Substitutions in a minibinder against a Clostridium GatB/YqeY protein

The target is a GatB/YqeY domain-containing protein from Clostridium.

Target sequence: MLKDTIKNDMVKAMKEKNKVILTAIRTLNADIKYKELDLKKELEDIEVIGVIEKTIKQLKETLEFAVQANDETTINETKTVIEFFTGYMPKQLTDEEAKKVIEDTLKENSIESKADMGKAMQIVMAKLKGQYEGKKISGIVSQILK

Starting binder sequence: GRQELVRQIYPLIREARRKLRASPPSGRIRRLRRAYRQARAYVRLKVAGGSLEIPLLEFAKQILIEILRALQ

Computed backbone of the complex, before any changes:
Amino acid sequence: MLKDTIKNDMVKAMKEKNKVILTAIRTLNADIKYKELDLKKELEDIEVIGVIEKTIKQLKETLEFAVQANDETTINETKTVIEFFTGYMPKQLTDEEAKKVIEDTLKENSIESKADMGKAMQIVMAKLKGQYEGKKISGIVSQILK
Amino acid sequence: GRQELVRQIYPLIREARRKLRASPPSGRIRRLRRAYRQARAYVRLKVAGGSLEIPLLEFAKQILIEILRALQ
């Protein structure tokens, strides 16, 4: 389970005295716990990936501001954390790879019409969770469906 | 000091959020929303981490003020 991997990585960061990674993992674990309380269940790996994806997005926003501010310490630390958390994410797809997966998924489920857009998005979003940007998925699905 | 500066920044964050949510979508509003998110994320990180360097927080405060001015 991904939660177990993250827990083991926290122990490793403690042993290595890696304060940057340890602090980042502690924050991630708090966000996971908050989400579990909100949903009243333990998160499955797919849900943990969603929390990590949101965290990476927020870190990228921090990085962009740190560049504007010439805050070199924050730049370096934030890049390190982004790379580390990206390692938990499934393989990222190129635009071409994502389009192929979307086309194949819709074909496999016999979805051809915009009348089925909601079903199409549900299936495709689940298939590509964490591998491709959700905003781009809807555009591609809309281009494929009639 | 640092505490005073943080106390001045958070109301700016709240007001910018309110005005951006009330604004019709446009290219200008999208750019202002991006700047707002970046400044907010940075301030939250520095406050949470205890790294409260006054010149950097003053820079973030000024960016938020400029966003609010553009949203008048």

All structures and binding outcomes here are computer predictions, not measurements.

The first variant, E53H, alters a binder loop where E53 lies close to another negative charge, the target's D71. The prediction is a worse binder, and the starting design remains the baseline. The variant cannot be placed reliably on the target, so contacts do not explain why removing an apparent repulsion hurts.

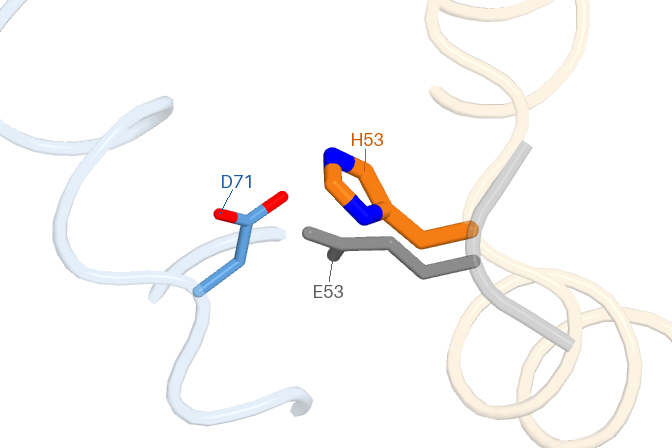
E53H near target D71, with the old side chain in gray, the new one in orange and target residues in blue. Throughout, dashed lines are the polar contacts of just the one model drawn; the description keeps to bonds found in a majority of the models.

Y42V replaces a tyrosine in binder helix 2 that rests against target F65, A66, D71 and T74 and hydrogen-bonds to D71. This variant loses predicted affinity and has no dependable modelled position. Valine is probably too short to fill the ring's space, and it lacks a hydroxyl for D71.

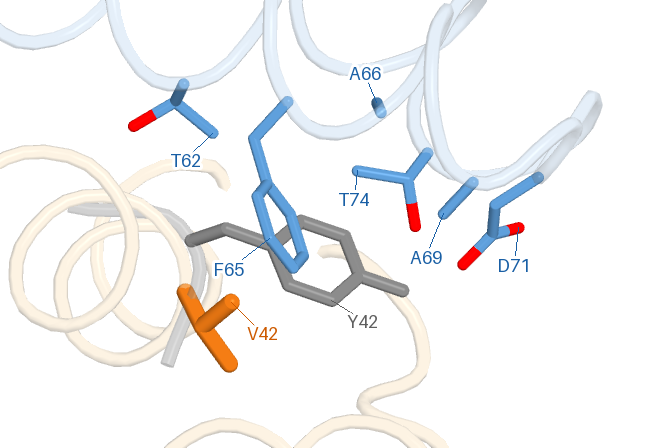
Y42V with target F65, A66, D71 and T74.

G49M adds a side chain in helix 2, where glycine makes no consistent contact with the target. It is likely to be highly beneficial for binding and becomes the baseline. M49 reaches target V20 and T23, suggesting that its long, flexible, nonpolar side chain covers surface that glycine leaves exposed.

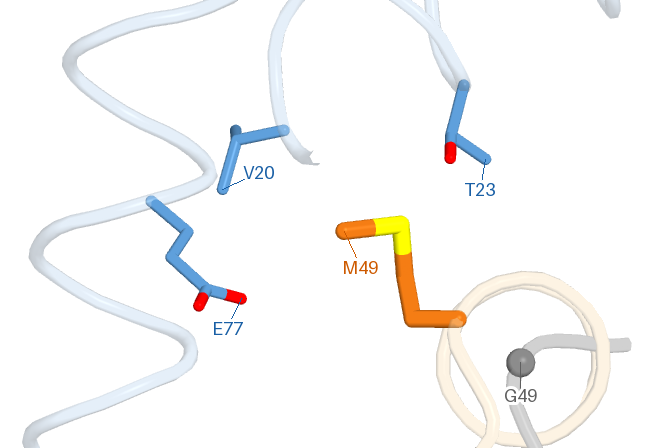
G49M with target V20, T23 and E77.

F59H changes a ring in binder helix 3 that lies against target F65, Q68 and A69. In terms of predicted binding, it is a large step backward from the baseline. No reliable arrangement of the complex emerges. The smaller, more polar histidine may suit this largely nonpolar patch poorly, at least in the present binder.

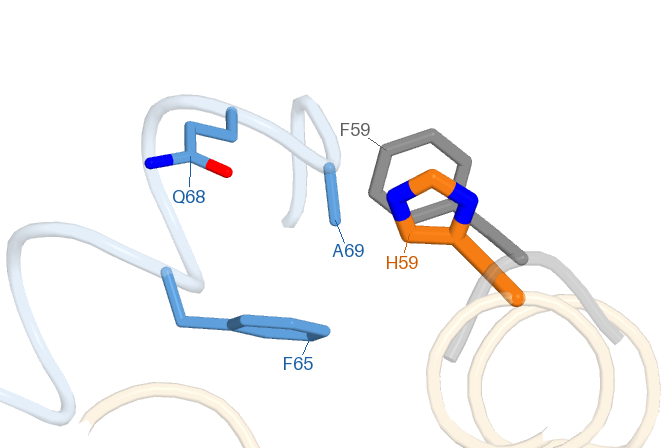
F59H with target F65, Q68 and A69.

M49Q exchanges the methionine touching target V20 and T23 for a polar residue of similar length. The variant shows poorer predicted binding, so M49 stays. Q49 only grazes target E77, and binder E53 is no longer close to target D71. In this baseline, losing the V20 and T23 contacts probably accounts for the decline.

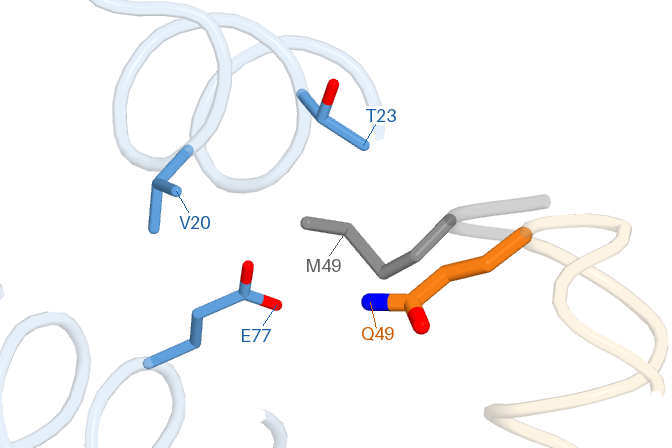
M49Q with target V20, T23 and E77.

Q38K affects a helix 2 glutamine that meets target E61, E64 and F65 and hydrogen-bonds to E64. The computed result is a better binder, and K38 joins M49 in the baseline. Lysine keeps the same neighbours and forms a salt bridge with E64. A positive charge beside these glutamates plausibly helps here, although that does not make it a requirement.

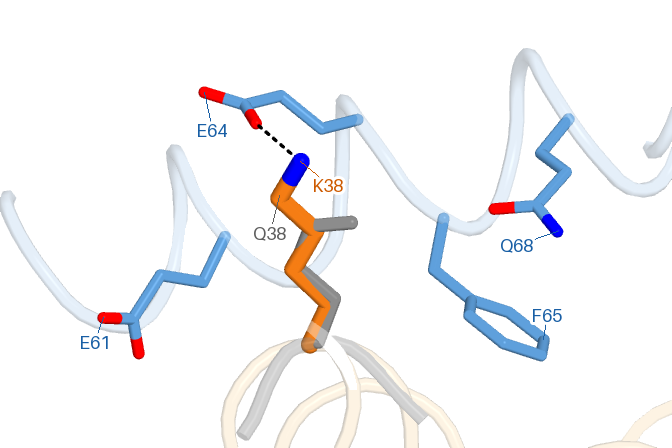
Q38K with target E61, E64, F65 and Q68.

L45W enlarges a helix 2 residue that touches target T62. The variant gains predicted affinity and is carried forward. W45 lies against target L59, T62, E77 and T78 and hydrogen-bonds to E77, while binder M49 adds contact and a backbone hydrogen bond with target K19. Tryptophan probably suits this mixed surface because it combines a broad nonpolar face with a ring NH that can donate a hydrogen bond.

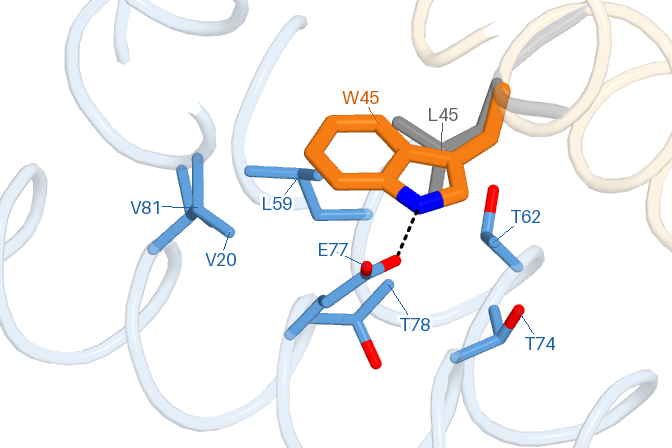
L45W with target L59, T62, E77 and T78.

I63K puts a charge in helix 3, where isoleucine contacts target F65. It is likely to be neutral for binding, and the baseline keeps I63. K63 still touches F65, perhaps through the hydrocarbon part of its side chain. Binder E53 also ceases to sit near target D71, with no evident benefit.

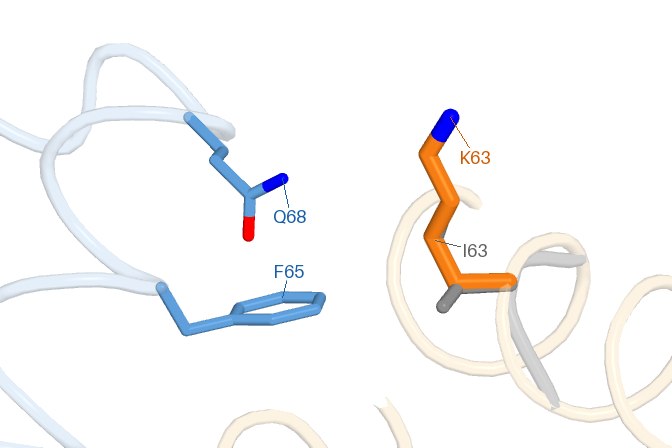
I63K with target F65 and Q68.

Y42L places leucine where the binder's tyrosine meets target F65, A66, D71 and T74. For predicted binding, this is a major setback, and the complex cannot be modelled with confidence. Since both valine and leucine fall short, hydrophobicity alone seems insufficient. The ring, its hydrogen bond to D71, or both may matter, but these variants cannot separate them.

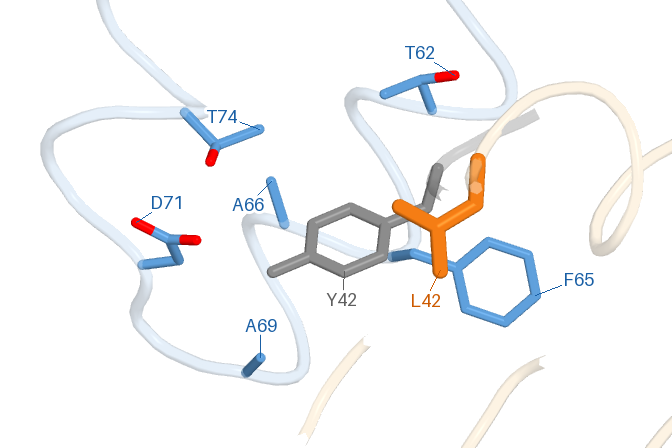
Y42L with target F65, A66, D71 and T74.

M49Q is now made in the baseline containing K38 and W45, where methionine touches target K19, V20 and T23. The variant shows essentially unchanged predicted binding, and M49 is retained. Q49 preserves the backbone hydrogen bond to K19, contacts V20 and T23, and hydrogen-bonds to the V20 backbone. Binder W45 also reaches target V20, T74 and V81. The tryptophan may be supporting this region, which would explain why the same substitution fares differently in two backgrounds.

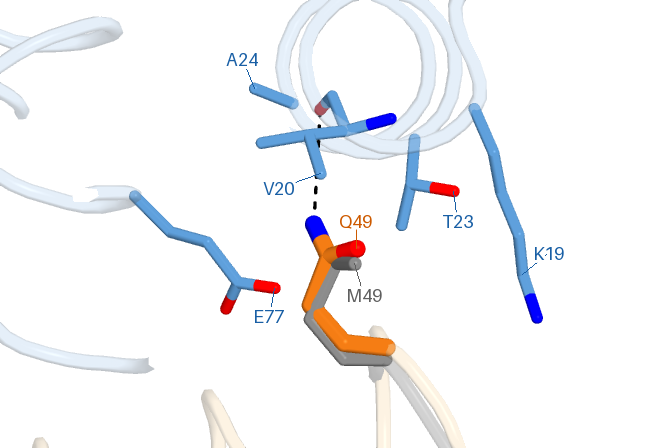
M49Q with target K19, V20, T23 and A24.

A60S adds a hydroxyl to a helix 3 alanine that sits against target F65. No real change in binding is predicted, so A60 stays. Serine holds the same contact, and binder W45 picks up target V81. Either small side chain appears to fit beside the target's ring.

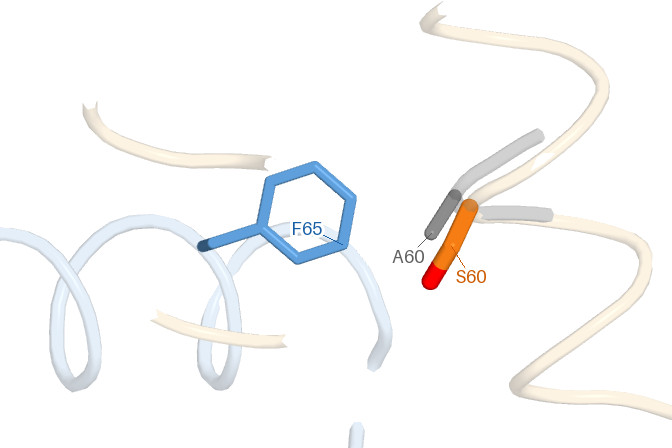
A60S with target F65.

L56Y introduces an aromatic ring in helix 3, where leucine touches target D71. The variant keeps about the same predicted affinity and is not adopted. Y56 spreads over target A69, N70 and D71 and hydrogen-bonds to the N70 backbone, while binder W45 again meets target V81. The added contacts may merely offset the cost of displacing water from polar groups.

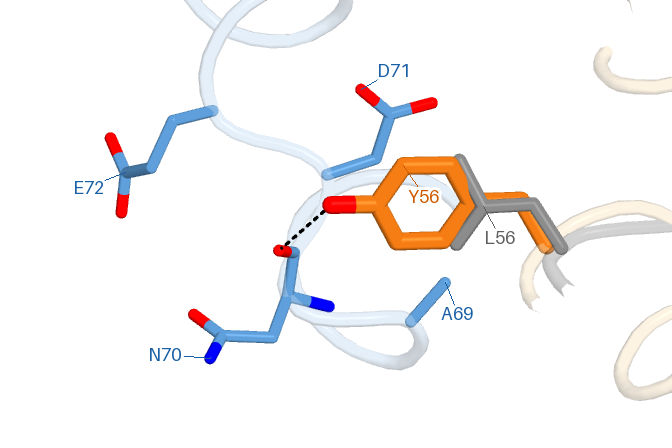
L56Y with target A69, N70, D71 and E72.

R37H replaces a helix 2 arginine that forms a salt bridge with target E61. Its expected effect on binding is neutral, leaving the baseline as it is. H37 only brushes E61, so the bridge seems to contribute little, as is common for charge pairs exposed to water.

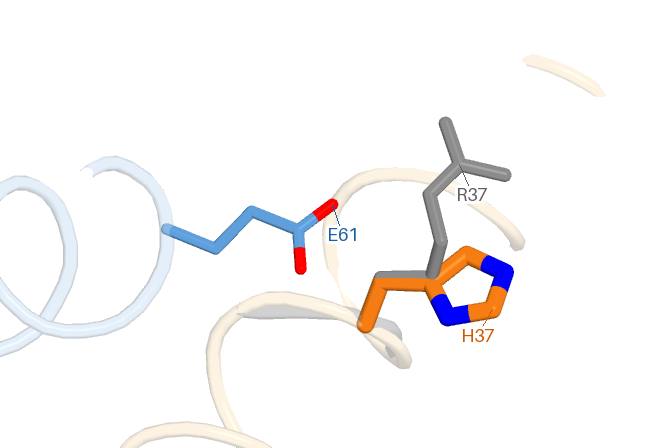
R37H with target E61.

F59R swaps the binder's phenylalanine beside target F65, Q68 and A69 for a long, charged residue. In modelled binding, it is neither a gain nor a loss, and F59 remains. R59 keeps only the A69 contact, so a ring is evidently not essential in this baseline. The contacts do not explain the contrast with F59H. Arginine may fit more easily than histidine, or the binder with K38 and W45 may be more forgiving.

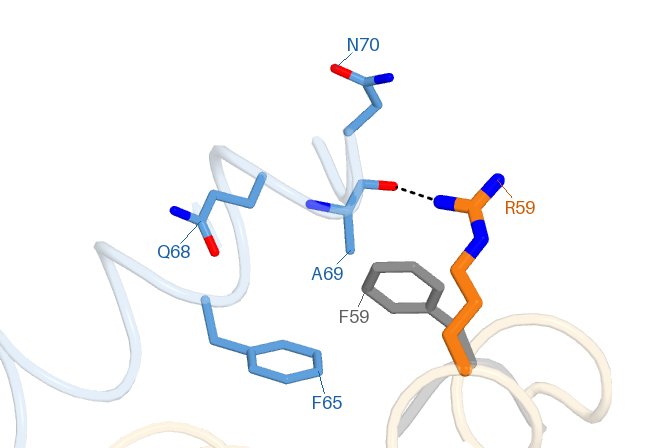
F59R with target F65, Q68, A69 and N70.

A41N enlarges a helix 2 alanine that touches target E61 and T62 and makes a backbone hydrogen bond to T62. The variant shows similar computed binding and is set aside. N41 keeps the backbone bond but trades close packing for a hydrogen bond to E61, and binder W45 gains contact with target T74. These changes may roughly cancel.

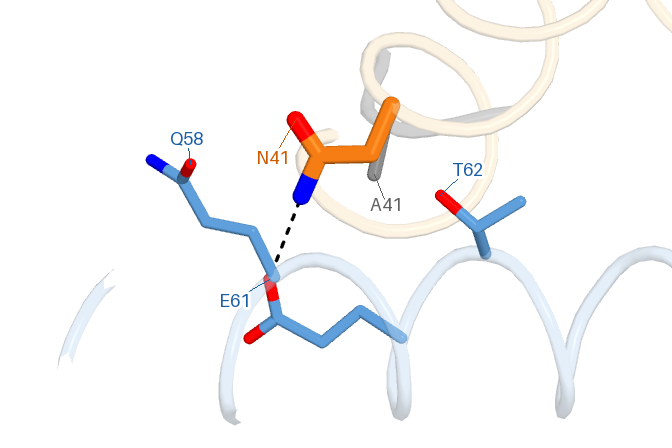
A41N with target Q58, E61 and T62.

K38Y replaces the binder lysine that lies along target E61, E64 and F65 and pairs with the charge of E64. The prediction is no appreciable change in binding, and K38 stays. Y38 touches the same residues without the salt bridge. With W45 present the bridge may be dispensable, or the ring's packing may compensate.

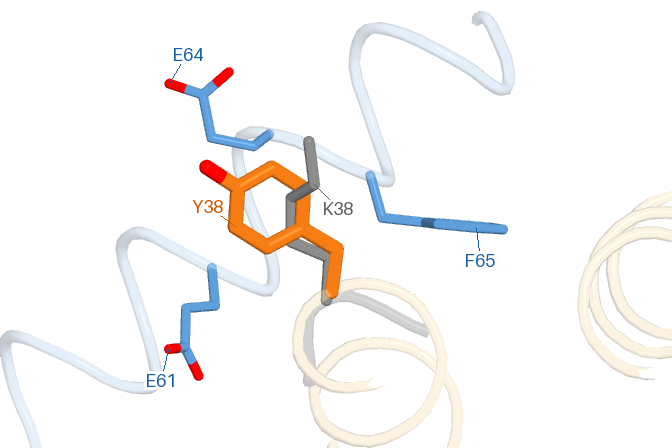
K38Y with target E61, E64 and F65.

A41G removes the binder methyl group next to target E61 and T62. The variant roughly holds its predicted affinity and is not carried forward. G41 loses the packing but retains the backbone hydrogen bond to T62, while binder W45 adds target V20 and V81. That bond persists with alanine, asparagine and glycine, which may explain the tolerance here.

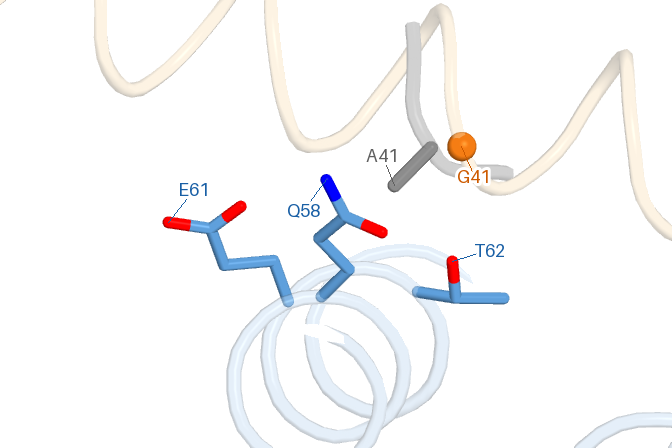
A41G with target Q58, E61 and T62.

K38N puts a short amide in place of the binder lysine that contacts target E61 and F65 and bridges to E64. It is likely to be neutral for binding, so the baseline stands. N38 keeps these neighbours and hydrogen-bonds to E64. Together with K38Y, this suggests that covering the patch is enough in this background, even without a positive charge.

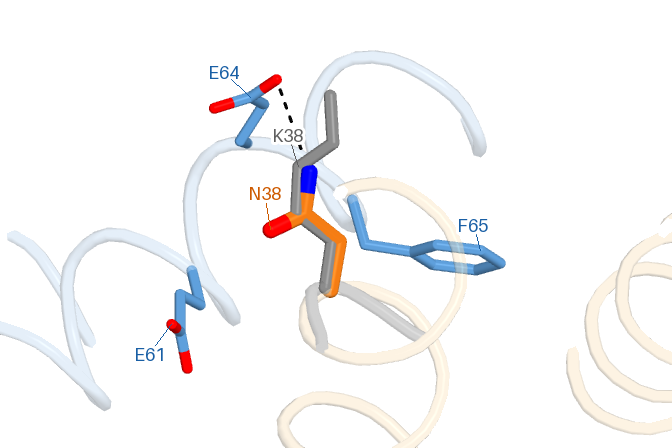
K38N with target E61, E64 and F65.

The best design overall is Q38K+L45W+G49M, which has a confidently modelled interface and is predicted to bind far better than the starting design.

Final binder sequence: GRQELVRQIYPLIREARRKLRASPPSGRIRRLRRAYRKARAYVRWKVAMGSLEIPLLEFAKQILIEILRALQ

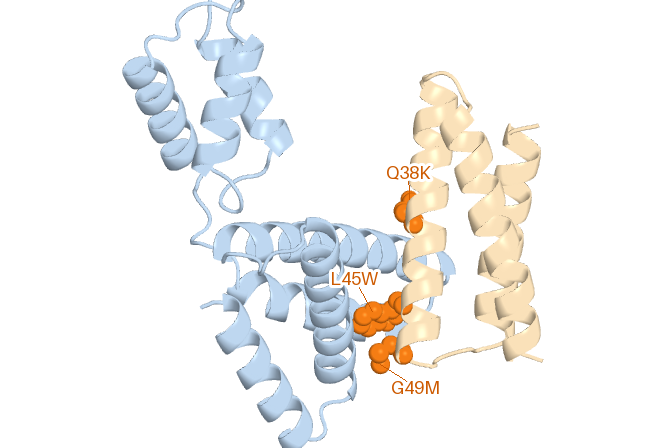
The whole final complex, with the target in pale blue, the binder in pale orange and the Q38K+L45W+G49M side chains as orange spheres.

Against this target, the predictions favor an interface carried mainly by binder helix 2. They call for tyrosine at position 42, fitted against target F65, A66 and T74 and bonded to D71. At binder position 45 they prefer tryptophan, spanning target L59, T62, E77 and T78. Position 49 benefits from a side chain long enough to reach target V20 and T23, with methionine more dependable than glutamine across backgrounds. At position 38, lysine beside target E64 improves on glutamine, although tyrosine and asparagine match it once W45 is present.

Binder helix 3 covers target F65 and its neighbours and accepts the substitutions tried at positions 56, 60 and 63, as helix 2 does at 37 and 41, all without predicted gain. The predictions argue against valine or leucine at binder position 42, glycine at 49, and histidine at 53 or 59, though the histidines are tested only in earlier baselines.